Side-chain changes at an antibody interface with an (R)-hydratase

An arginine in a surface loop stands out at this site on the (R)-hydratase from Alphaproteobacteria. The starting antibody Fv lays two side chains against it and hydrogen bonds to it through the backbone of CDR-H3. Around it lie a strand, further loops and a helix bearing two more arginines. All structures and effects on binding described here come from computation, not from experiment.

The target sequence is: MGIDGQKAIAEFRITHAEMDVFRALSGDTNPIHDESDYPRRHGFDGAVVYGGLLVAQISRFLGTRLPGPGCVERSITLRYRAPLYVGEPARLIVEVVHANEGLGLVDMKLRIESGSRRIAEGEAAAMLARERVLVEA

The starting Fv is: VH: QVQLVQSGAEVKKPGSSVKVSCKASGYYFTDFGISWVRQAPGQGLEWMGRIFPYGGETNYAQKFQGRVTITADKSTSTAYMELSSLRSEDTAVYYCAREPYNSFVGMGFEYWGQGTTVTVSS VL: QSVLTQPPSASGTPGQRVTISCSGSSSNIGIFTVNWYQQLPGTAPKLLIYDDNKRARGVPDRFSGSKSGTSASLAISGLQSEDEADYYCAALDDDLDAGVFGGGIKLTVL

Predicted starting complex, target first:
């Protein structure tokens, strides 16, 4: 059974711990991501989730769910529409719009929603898993 | 260490209500949803509903819609489940539960409260 | 009637591999992750597998989960007497906007 037209959904939330790890990893100290007064003074409801953590959720989903383990990401394009806040539940929706199983190519549409709010949308492309024969020394 | 501590056992009459508490500690309370699951004697597990404390959003199983209310108090890190119009078939152990770190949101509950026995008898 | 269907029982002998099934639909297992629980008599459920195939903390690697289409399986290799328990699958359901558990399966170790 092919994966063309397949749809999958992952619900997620970003935690304080994940924000801390991303800050340390990336060095991104933009204060809109801080647990401080700064985000509210700049029109946000609280600490804004890093856009890079949303890409990380997509990467995790592609590599574990659809297309699944062994796939090789070729591209992820994400356009941000609204902020997501720490602890706020969200939905990643992935739909395969074209799959060529002979060539191992998969094209997908992505969106991230929180309730009625569109957080982000975009596209991804991946190569399907292939077996690799290693020459034993 | 994540802990969920529930209120004590209750004996109730049919037609009354029960409110069970679940106090969370060891993590940021608003980072995770809390689900409520019950198990009647000799029966399977039954999901009742969940709350996301960040914004207070809830989902309820259709069977309990109209009878269950799940709330959260961020200031005390406590979730509550209230079940009204009790019947004898509501006799069960009621659990609160939370997901593992870095899971997708779903039905994977790594942390459980100790359970609250609610007995409904006439 | 449970939305997720499990056989009522299964059995095996020590050292064998057993597979426990869970049948769902395109509104649950087909689009959401599957989770597995072990429940010993008189105890709270214990999470074994989440996100389809990830073992919970402290769960031995002889437990594994897999999913194909709208069905999921829990495999237990090297069966031991302490594995005698009830096992439940669980997933979200998009049509119901709710979580669902399977009816449970009693595993007997002979």
């Amino acid at each position: 059974m092919g994966i063309d037209g397949q749809k999958a959904i992952a619900e997620f939330r970003i935690t304080h711990a994940e924000m801390d790890v991303f800050r340390a990893l990336s060095g991104d100290t933009n204060p809109i991501h801080d647990e401080s007064d700064y985000p509210r003074r700049h029109g946000f409801d609280g600490a804004v989730v890093y856009g890079g953590l949303l890409v990380a959720q997509i990467s995790r989903f592609l590599g574990t769910r659809l297309p699944g383990p062994g796939c090789v990401e070729r591209s992820i394009t994400l356009r941000y529409r609204a902020p997501l806040y720490v602890g706020e539940p969200a939905r990643l929706i992935v739909e395969v719009v074209h799959a060529n199983e002979g060539l191992g190519l998969v094209d997908m549409k992505l969106r991230i929603e929180s309730g009625s709010r569109r957080i982000a949308e975009g596209e991804a492309a991946a190569m399907l898993a292939r077996e690799r024969v290693l020459v034993e020394a | 260490q994540v802990q969920l501590v529930q209120s004590g056992a209750e004996v109730k009459k049919p037609g009354s209500s029960v409110k069970v508490s679940c106090k969370a500690s060891g993590y940021y309370f608003t980072d995770f949803g809390i689900s409520w699951v019950r198990q009647a004697p000799g029966q399977g597990l039954e999901w009742m509903g969940r709350i996301f404390p960040y914004g207070g959003e809830t989902n309820y199983a259709q069977k309990f819609q109209g009878r269950v209310t799940i709330t959260a108090d961020k200031s005390t890190s406590t979730a509550y489940m209230e079940l009204s119009s009790l019947r004898s078939e509501d006799t069960a152990v009621y659990y609160c539960a939370r997901e593992p770190y870095n899971s997708f949101v779903g039905m994977g509950f790594e942390y459980w409260g100790q359970g609250t026995t609610v007995t409904v008898s006439s | 009637q449970s939305v997720l269907t499990q056989p009522p029982s299964a059995s095996g002998t020590p050292g064998q591999r057993v597979t426990i099934s869970c049948s769902g639909s395109s509104s649950n297992i087909g689009i959401f992750t599957v989770n597995w629980y072990q429940q010993l008599p008189g105890t709270a459920p214990k999470l074994l597998i989440y996100d389809d195939n990830k073992r919970a903390r402290g769960v031995p690697d002889r437990f594994s989960g897999s999913k194909s289409g709208t069905s999921a399986s829990l495999a237990i290799s090297g069966l031991q007497s302490e594995d005698e328990a009830d096992y439940y699958c669980a997933a979200l359901d998009d049509d119901l906007d709710a979580g669902v558990f399977g009816g449970g399966i009693k595993l007997t170790v002979l």

Antibody residues are marked HC (heavy chain) or LC (light chain), and unmarked residues, such as the loop arginine R13, belong to the target. Numbering is sequential along each chain. Each step modifies the incumbent, the best design so far, and is judged against it.

Step 1. HC Y28L in CDR-H1 is combined with HC F104D in CDR-H3. The tyrosine rests against H16, and the phenylalanine against A10, R60 and F61. The pair is predicted to diminish binding greatly, and the starting design remains the incumbent. The variant cannot be placed reliably on the target. Lost aromatic packing and a charge in a partly nonpolar patch are plausible causes, but the two changes cannot be separated.

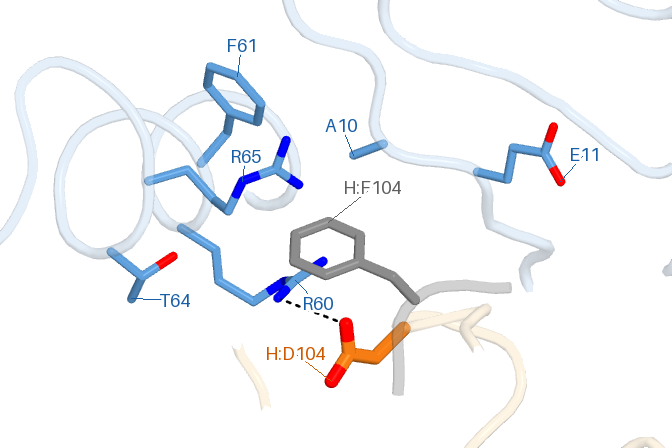
HC F104D is shown with target residues A10, R60 and F61, with the old side chain gray, the new one orange and the target residues blue. Only one of the repeated predictions is pictured each time, with dashes for its possible hydrogen bonds; only those that persist from model to model count as bonds in the text.

Step 2. HC N102S shortens a CDR-H3 residue whose backbone hydrogen bonds to R60. It is predicted to be strongly deleterious and is set aside. No dependable model of the complex emerges. Serine has the same backbone groups as asparagine, so that contact does not explain the loss.

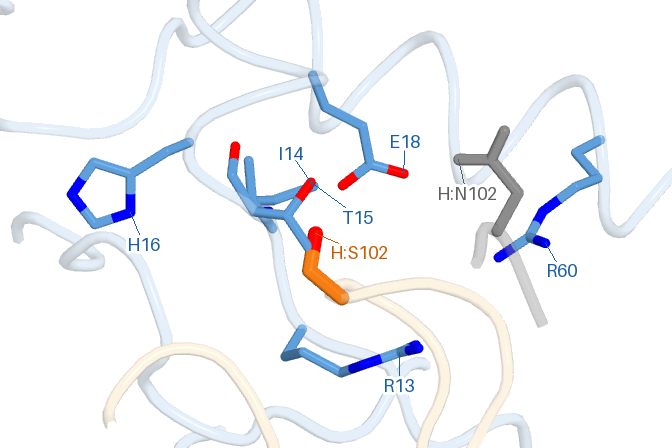
HC N102S, laid onto the earlier design's pose, appears near target residues R13, E18 and R60.

Step 3. HC S103E places an acid at a CDR-H3 position that bonds to R13 through its backbone. The change is predicted to be neutral, and the incumbent stands. The bond persists, as might be expected of a main-chain contact. Elsewhere, HC F104 gains packing against F12 and LC L92 against E11, while LC I31 loses its bond to R65; these shifts may offset one another.

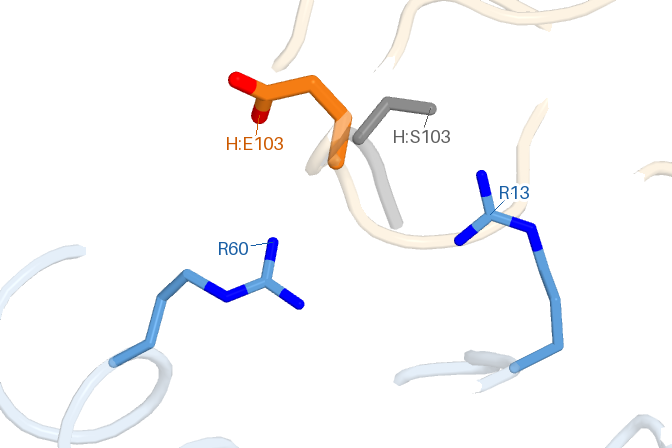
HC S103E is shown beside target residues R13 and R60.

Step 4. HC S103Q, at the same position beside R13, accompanies LC I31E in CDR-L1, where the isoleucine's backbone bonds to R65 and to the backbone of I9. Together they are predicted to diminish binding sharply, and neither is kept. With no trustworthy bound structure to inspect, the loss cannot be traced to a contact or assigned to either change.

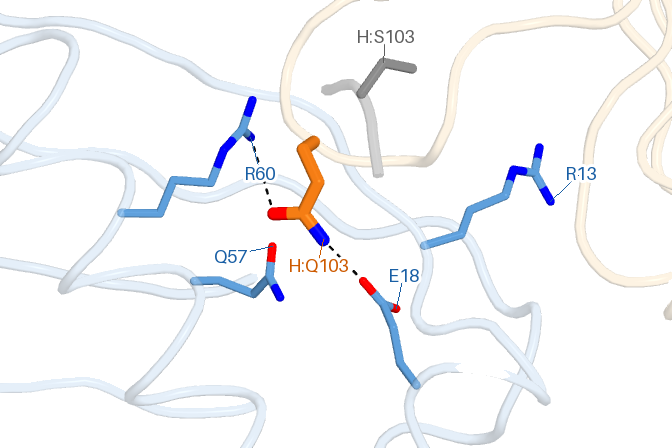
HC S103Q is shown among target residues R13, E18, Q57 and R60.

Step 5. HC Y101E replaces a CDR-H3 tyrosine that has no consistent contact with the target. This is predicted to boost binding, and the variant becomes the incumbent. The glutamate only grazes T15, while LC I31 gains packing against A8. Such modest contacts leave the gain largely unexplained, although extra negative charge may suit a site with several arginines.

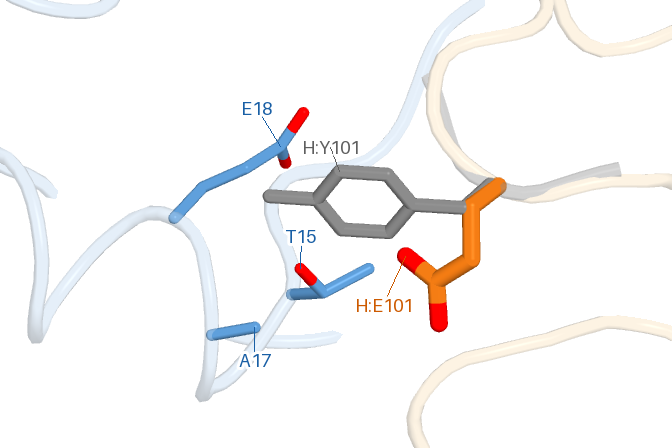
HC Y101E is shown near target residues T15, A17 and E18.

Step 6. HC D31G removes a CDR-H1 side chain that lies against T15 and H16 and hydrogen bonds to both the backbone and the side chain of H16. The change is predicted to be severely deleterious, so the aspartate stays. The variant has no well-defined placement, probably because glycine cannot supply those bonds and also makes the loop more flexible.

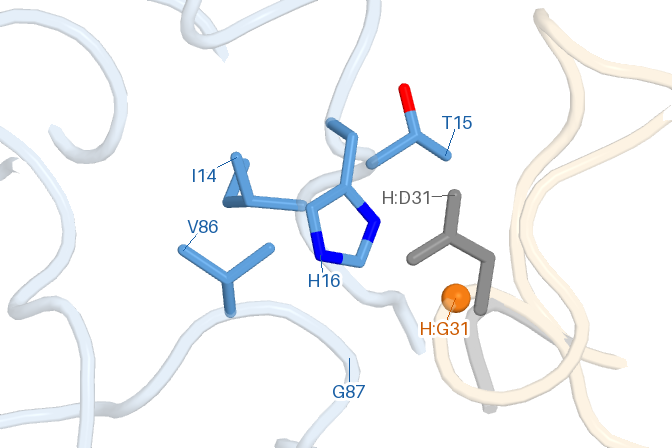
HC D31G is shown with target residues I14, T15, H16, V86 and G87.

Step 7. HC Y28N exchanges the ring that covers H16 for a small amide. It is predicted to diminish binding greatly and is not retained. The complex can no longer be modelled with confidence. H16 seems to favor a broad aromatic partner, a reading compatible with step 1, although the leucine there was not tested alone.

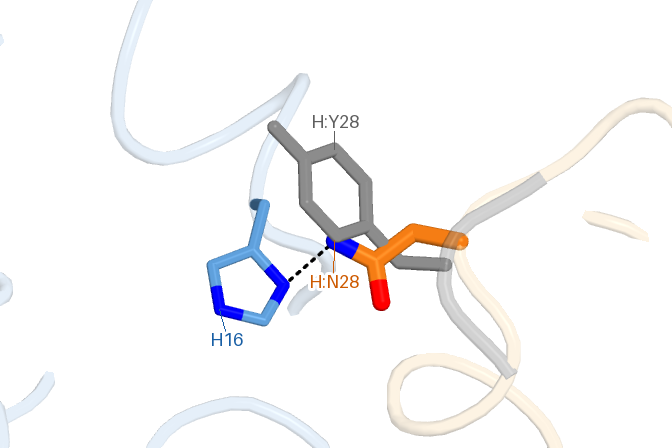
HC Y28N is shown next to target residue H16.

Step 8. HC N102R puts a long, basic side chain where the CDR-H3 backbone bonds to R60. The effect is predicted to be neutral, and the incumbent keeps asparagine. The bond survives, and LC K54 no longer sits close to the like-charged R60. Since arginine is tolerated and serine is not, the loop may need more side-chain bulk than serine offers, though the contacts do not show why.

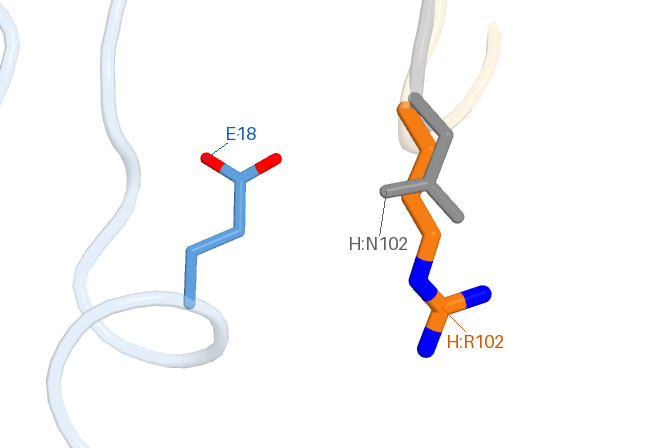
HC N102R is shown with target residue E18.

Step 9. HC D31N keeps the shape of the aspartate that touches T15 and bonds to H16, but removes its charge. The substitution is predicted to be strongly deleterious and is dropped. As with glycine, no reliable complex results. Size is apparently insufficient: the bonds to H16 probably depend on a carboxylate, in which both oxygens can accept hydrogen bonds.

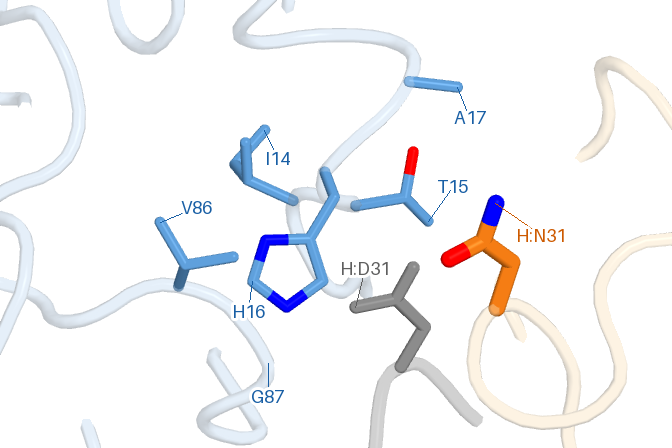
HC D31N is shown alongside target residues I14, T15, H16 and A17.

Step 10. HC E99V substitutes a nonpolar residue for the CDR-H3 glutamate that forms a salt bridge with R13 in the incumbent. Binding is predicted to diminish steeply, and the glutamate is retained. The variant's position on the target is uncertain. The likely cause is that valine deprives R13 of its counter-charge.

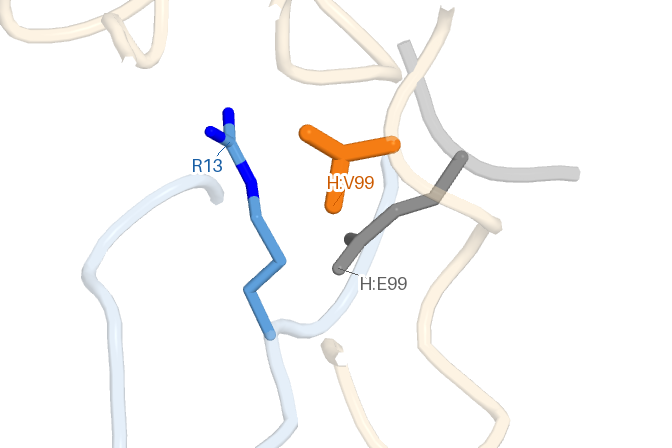
HC E99V is shown beside target residue R13.

Step 11. LC I31V trims a residue that leans on A8 and bonds through its backbone to I9 and R65. Predicted to be neutral, the change leaves the incumbent in place. Valine preserves all these contacts, suggesting that the extra carbon of isoleucine contributes little.

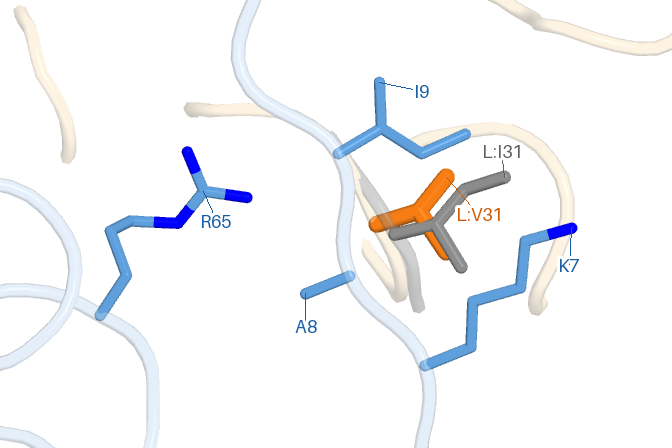
LC I31V is shown with target residues K7, A8, I9 and R65.

Step 12. LC T33A shortens a CDR-L1 residue lying against R65, while LC K54I removes a CDR-L2 positive charge close to R60. The combination is predicted to be beneficial, and both changes enter the incumbent. The alanine just brushes R65, and the isoleucine has no persistent target contact. HC F104 gains packing against E11 and F12, and LC I31 loses its contact with A8. Relief of repulsion near R60 is a plausible explanation, but neither change is tested alone.

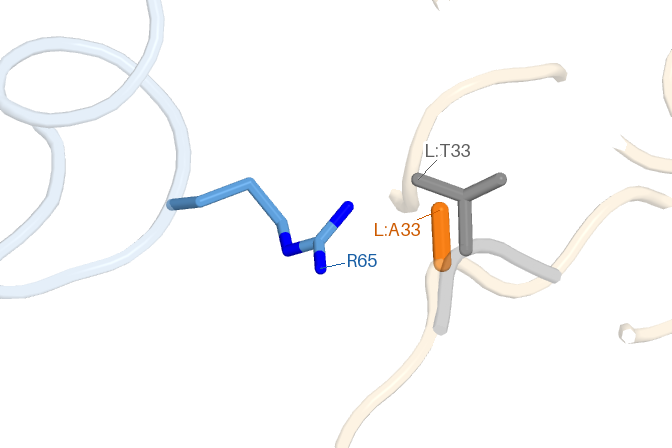
LC T33A is shown next to target residue R65.

Step 13. HC V105S makes a CDR-H3 residue smaller and polar. The valine lies along E11, F12 and R13 and shares a main-chain hydrogen bond with E11. The change is predicted to boost binding and is carried forward. Serine scarcely reaches E11; HC F104 now makes the main-chain bond, while ceasing to pack against that residue. LC F32 gains contact with R91, although HC R50 also approaches this like charge. The benefit may therefore come from a resettling of the loop rather than from any contact of the serine.

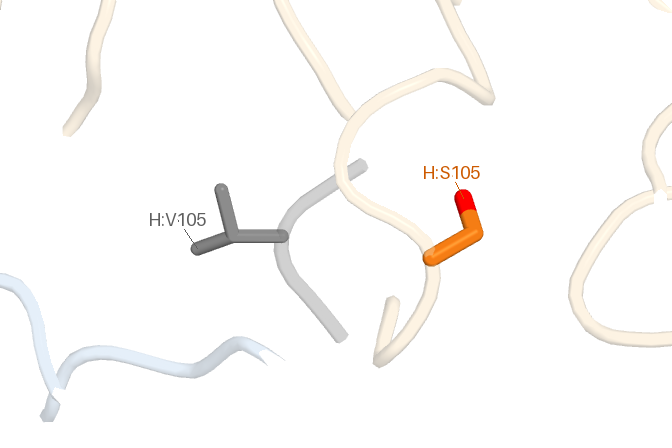
HC V105S is shown with the old binder laid onto the new pose and no target residue near enough to draw.

Step 14. HC Y54F removes the hydroxyl from a CDR-H2 ring that sits against Y85, G87 and E88. This is predicted to be neutral, so tyrosine remains. Phenylalanine keeps the same neighbors and adds V86, which implies that the hydroxyl is dispensable for packing on this loop.

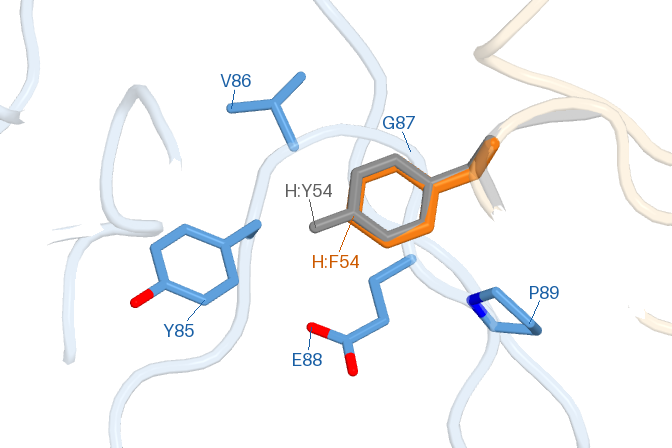
HC Y54F is shown against target residues Y85 through P89.

Step 15. HC F104L replaces the ring that contacts A10, F12, R60 and F61, at a position now sharing a main-chain bond with E11. The change is predicted to leave binding about the same and is not adopted. Leucine loses F12, keeps the other contacts and adds a bond from its backbone to R65, while LC I31 reaches K7. A bulky aliphatic group seems able to stand in for the ring.

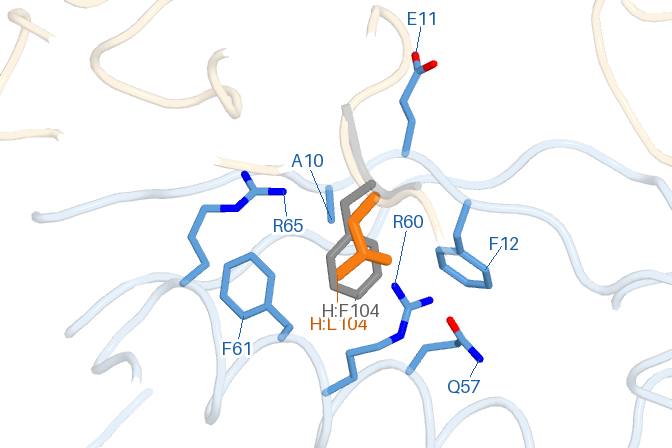
HC F104L is shown among target residues A10, E11, F12, R60, F61 and R65.

Step 16. LC I31L moves the branch point of a residue whose contact in the incumbent is its main-chain bond with I9. The exchange is predicted to be neutral, and isoleucine stays. Leucine maintains the bond and adds packing against K7 and I9. As with valine, backbone pairing appears to matter more than the exact nonpolar shape.

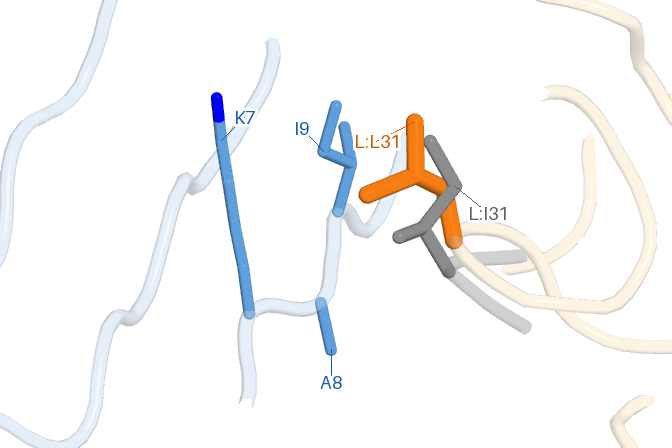
LC I31L is shown beside target residues K7, A8 and I9.

The best design is the incumbent from step 13, carrying HC Y101E, HC V105S, LC T33A and LC K54I. Its interface is modelled with confidence, and together these changes are predicted to boost binding greatly over the start.

Its sequence is: VH: QVQLVQSGAEVKKPGSSVKVSCKASGYYFTDFGISWVRQAPGQGLEWMGRIFPYGGETNYAQKFQGRVTITADKSTSTAYMELSSLRSEDTAVYYCAREPENSFSGMGFEYWGQGTTVTVSS VL: QSVLTQPPSASGTPGQRVTISCSGSSSNIGIFAVNWYQQLPGTAPKLLIYDDNIRARGVPDRFSGSKSGTSASLAISGLQSEDEADYYCAALDDDLDAGVFGGGIKLTVL

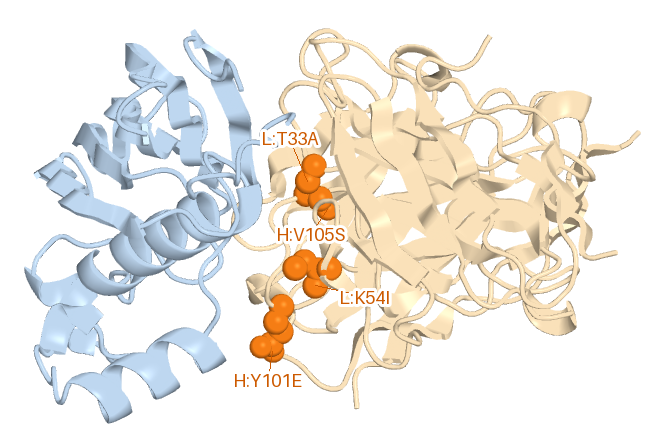
The whole final complex is shown with the target pale blue, the binder pale orange and the side chains that differ from the start as orange spheres.

The predictions favor a binder that holds the stretch from R13 to H16 with specific side chains: a carboxylate at HC 99 for R13, and a carboxylate at HC 31 with an aromatic ring at HC 28 for H16. The surrounding positions allow more latitude. HC 104 suits a large hydrophobe, phenylalanine or leucine, against A10, R60 and F61. HC 54 accepts tyrosine or phenylalanine, and LC 31 accepts isoleucine, valine or leucine while its backbone pairs with I9. Salt bridges from HC R50 to E11, LC D52 to R65 and LC D94 to R91 also appear in the final model, though no step tests them.

The predictions further favor glutamate at HC 101, serine at HC 105 and, as a pair, alanine at LC 33 with isoleucine at LC 54 near the basic helix. They argue against neutralizing HC D31 or HC E99, putting a small amide at HC 28, or shortening HC 102 to serine. Acids at HC 104 and LC 31 also warrant caution, although each appears only alongside another change.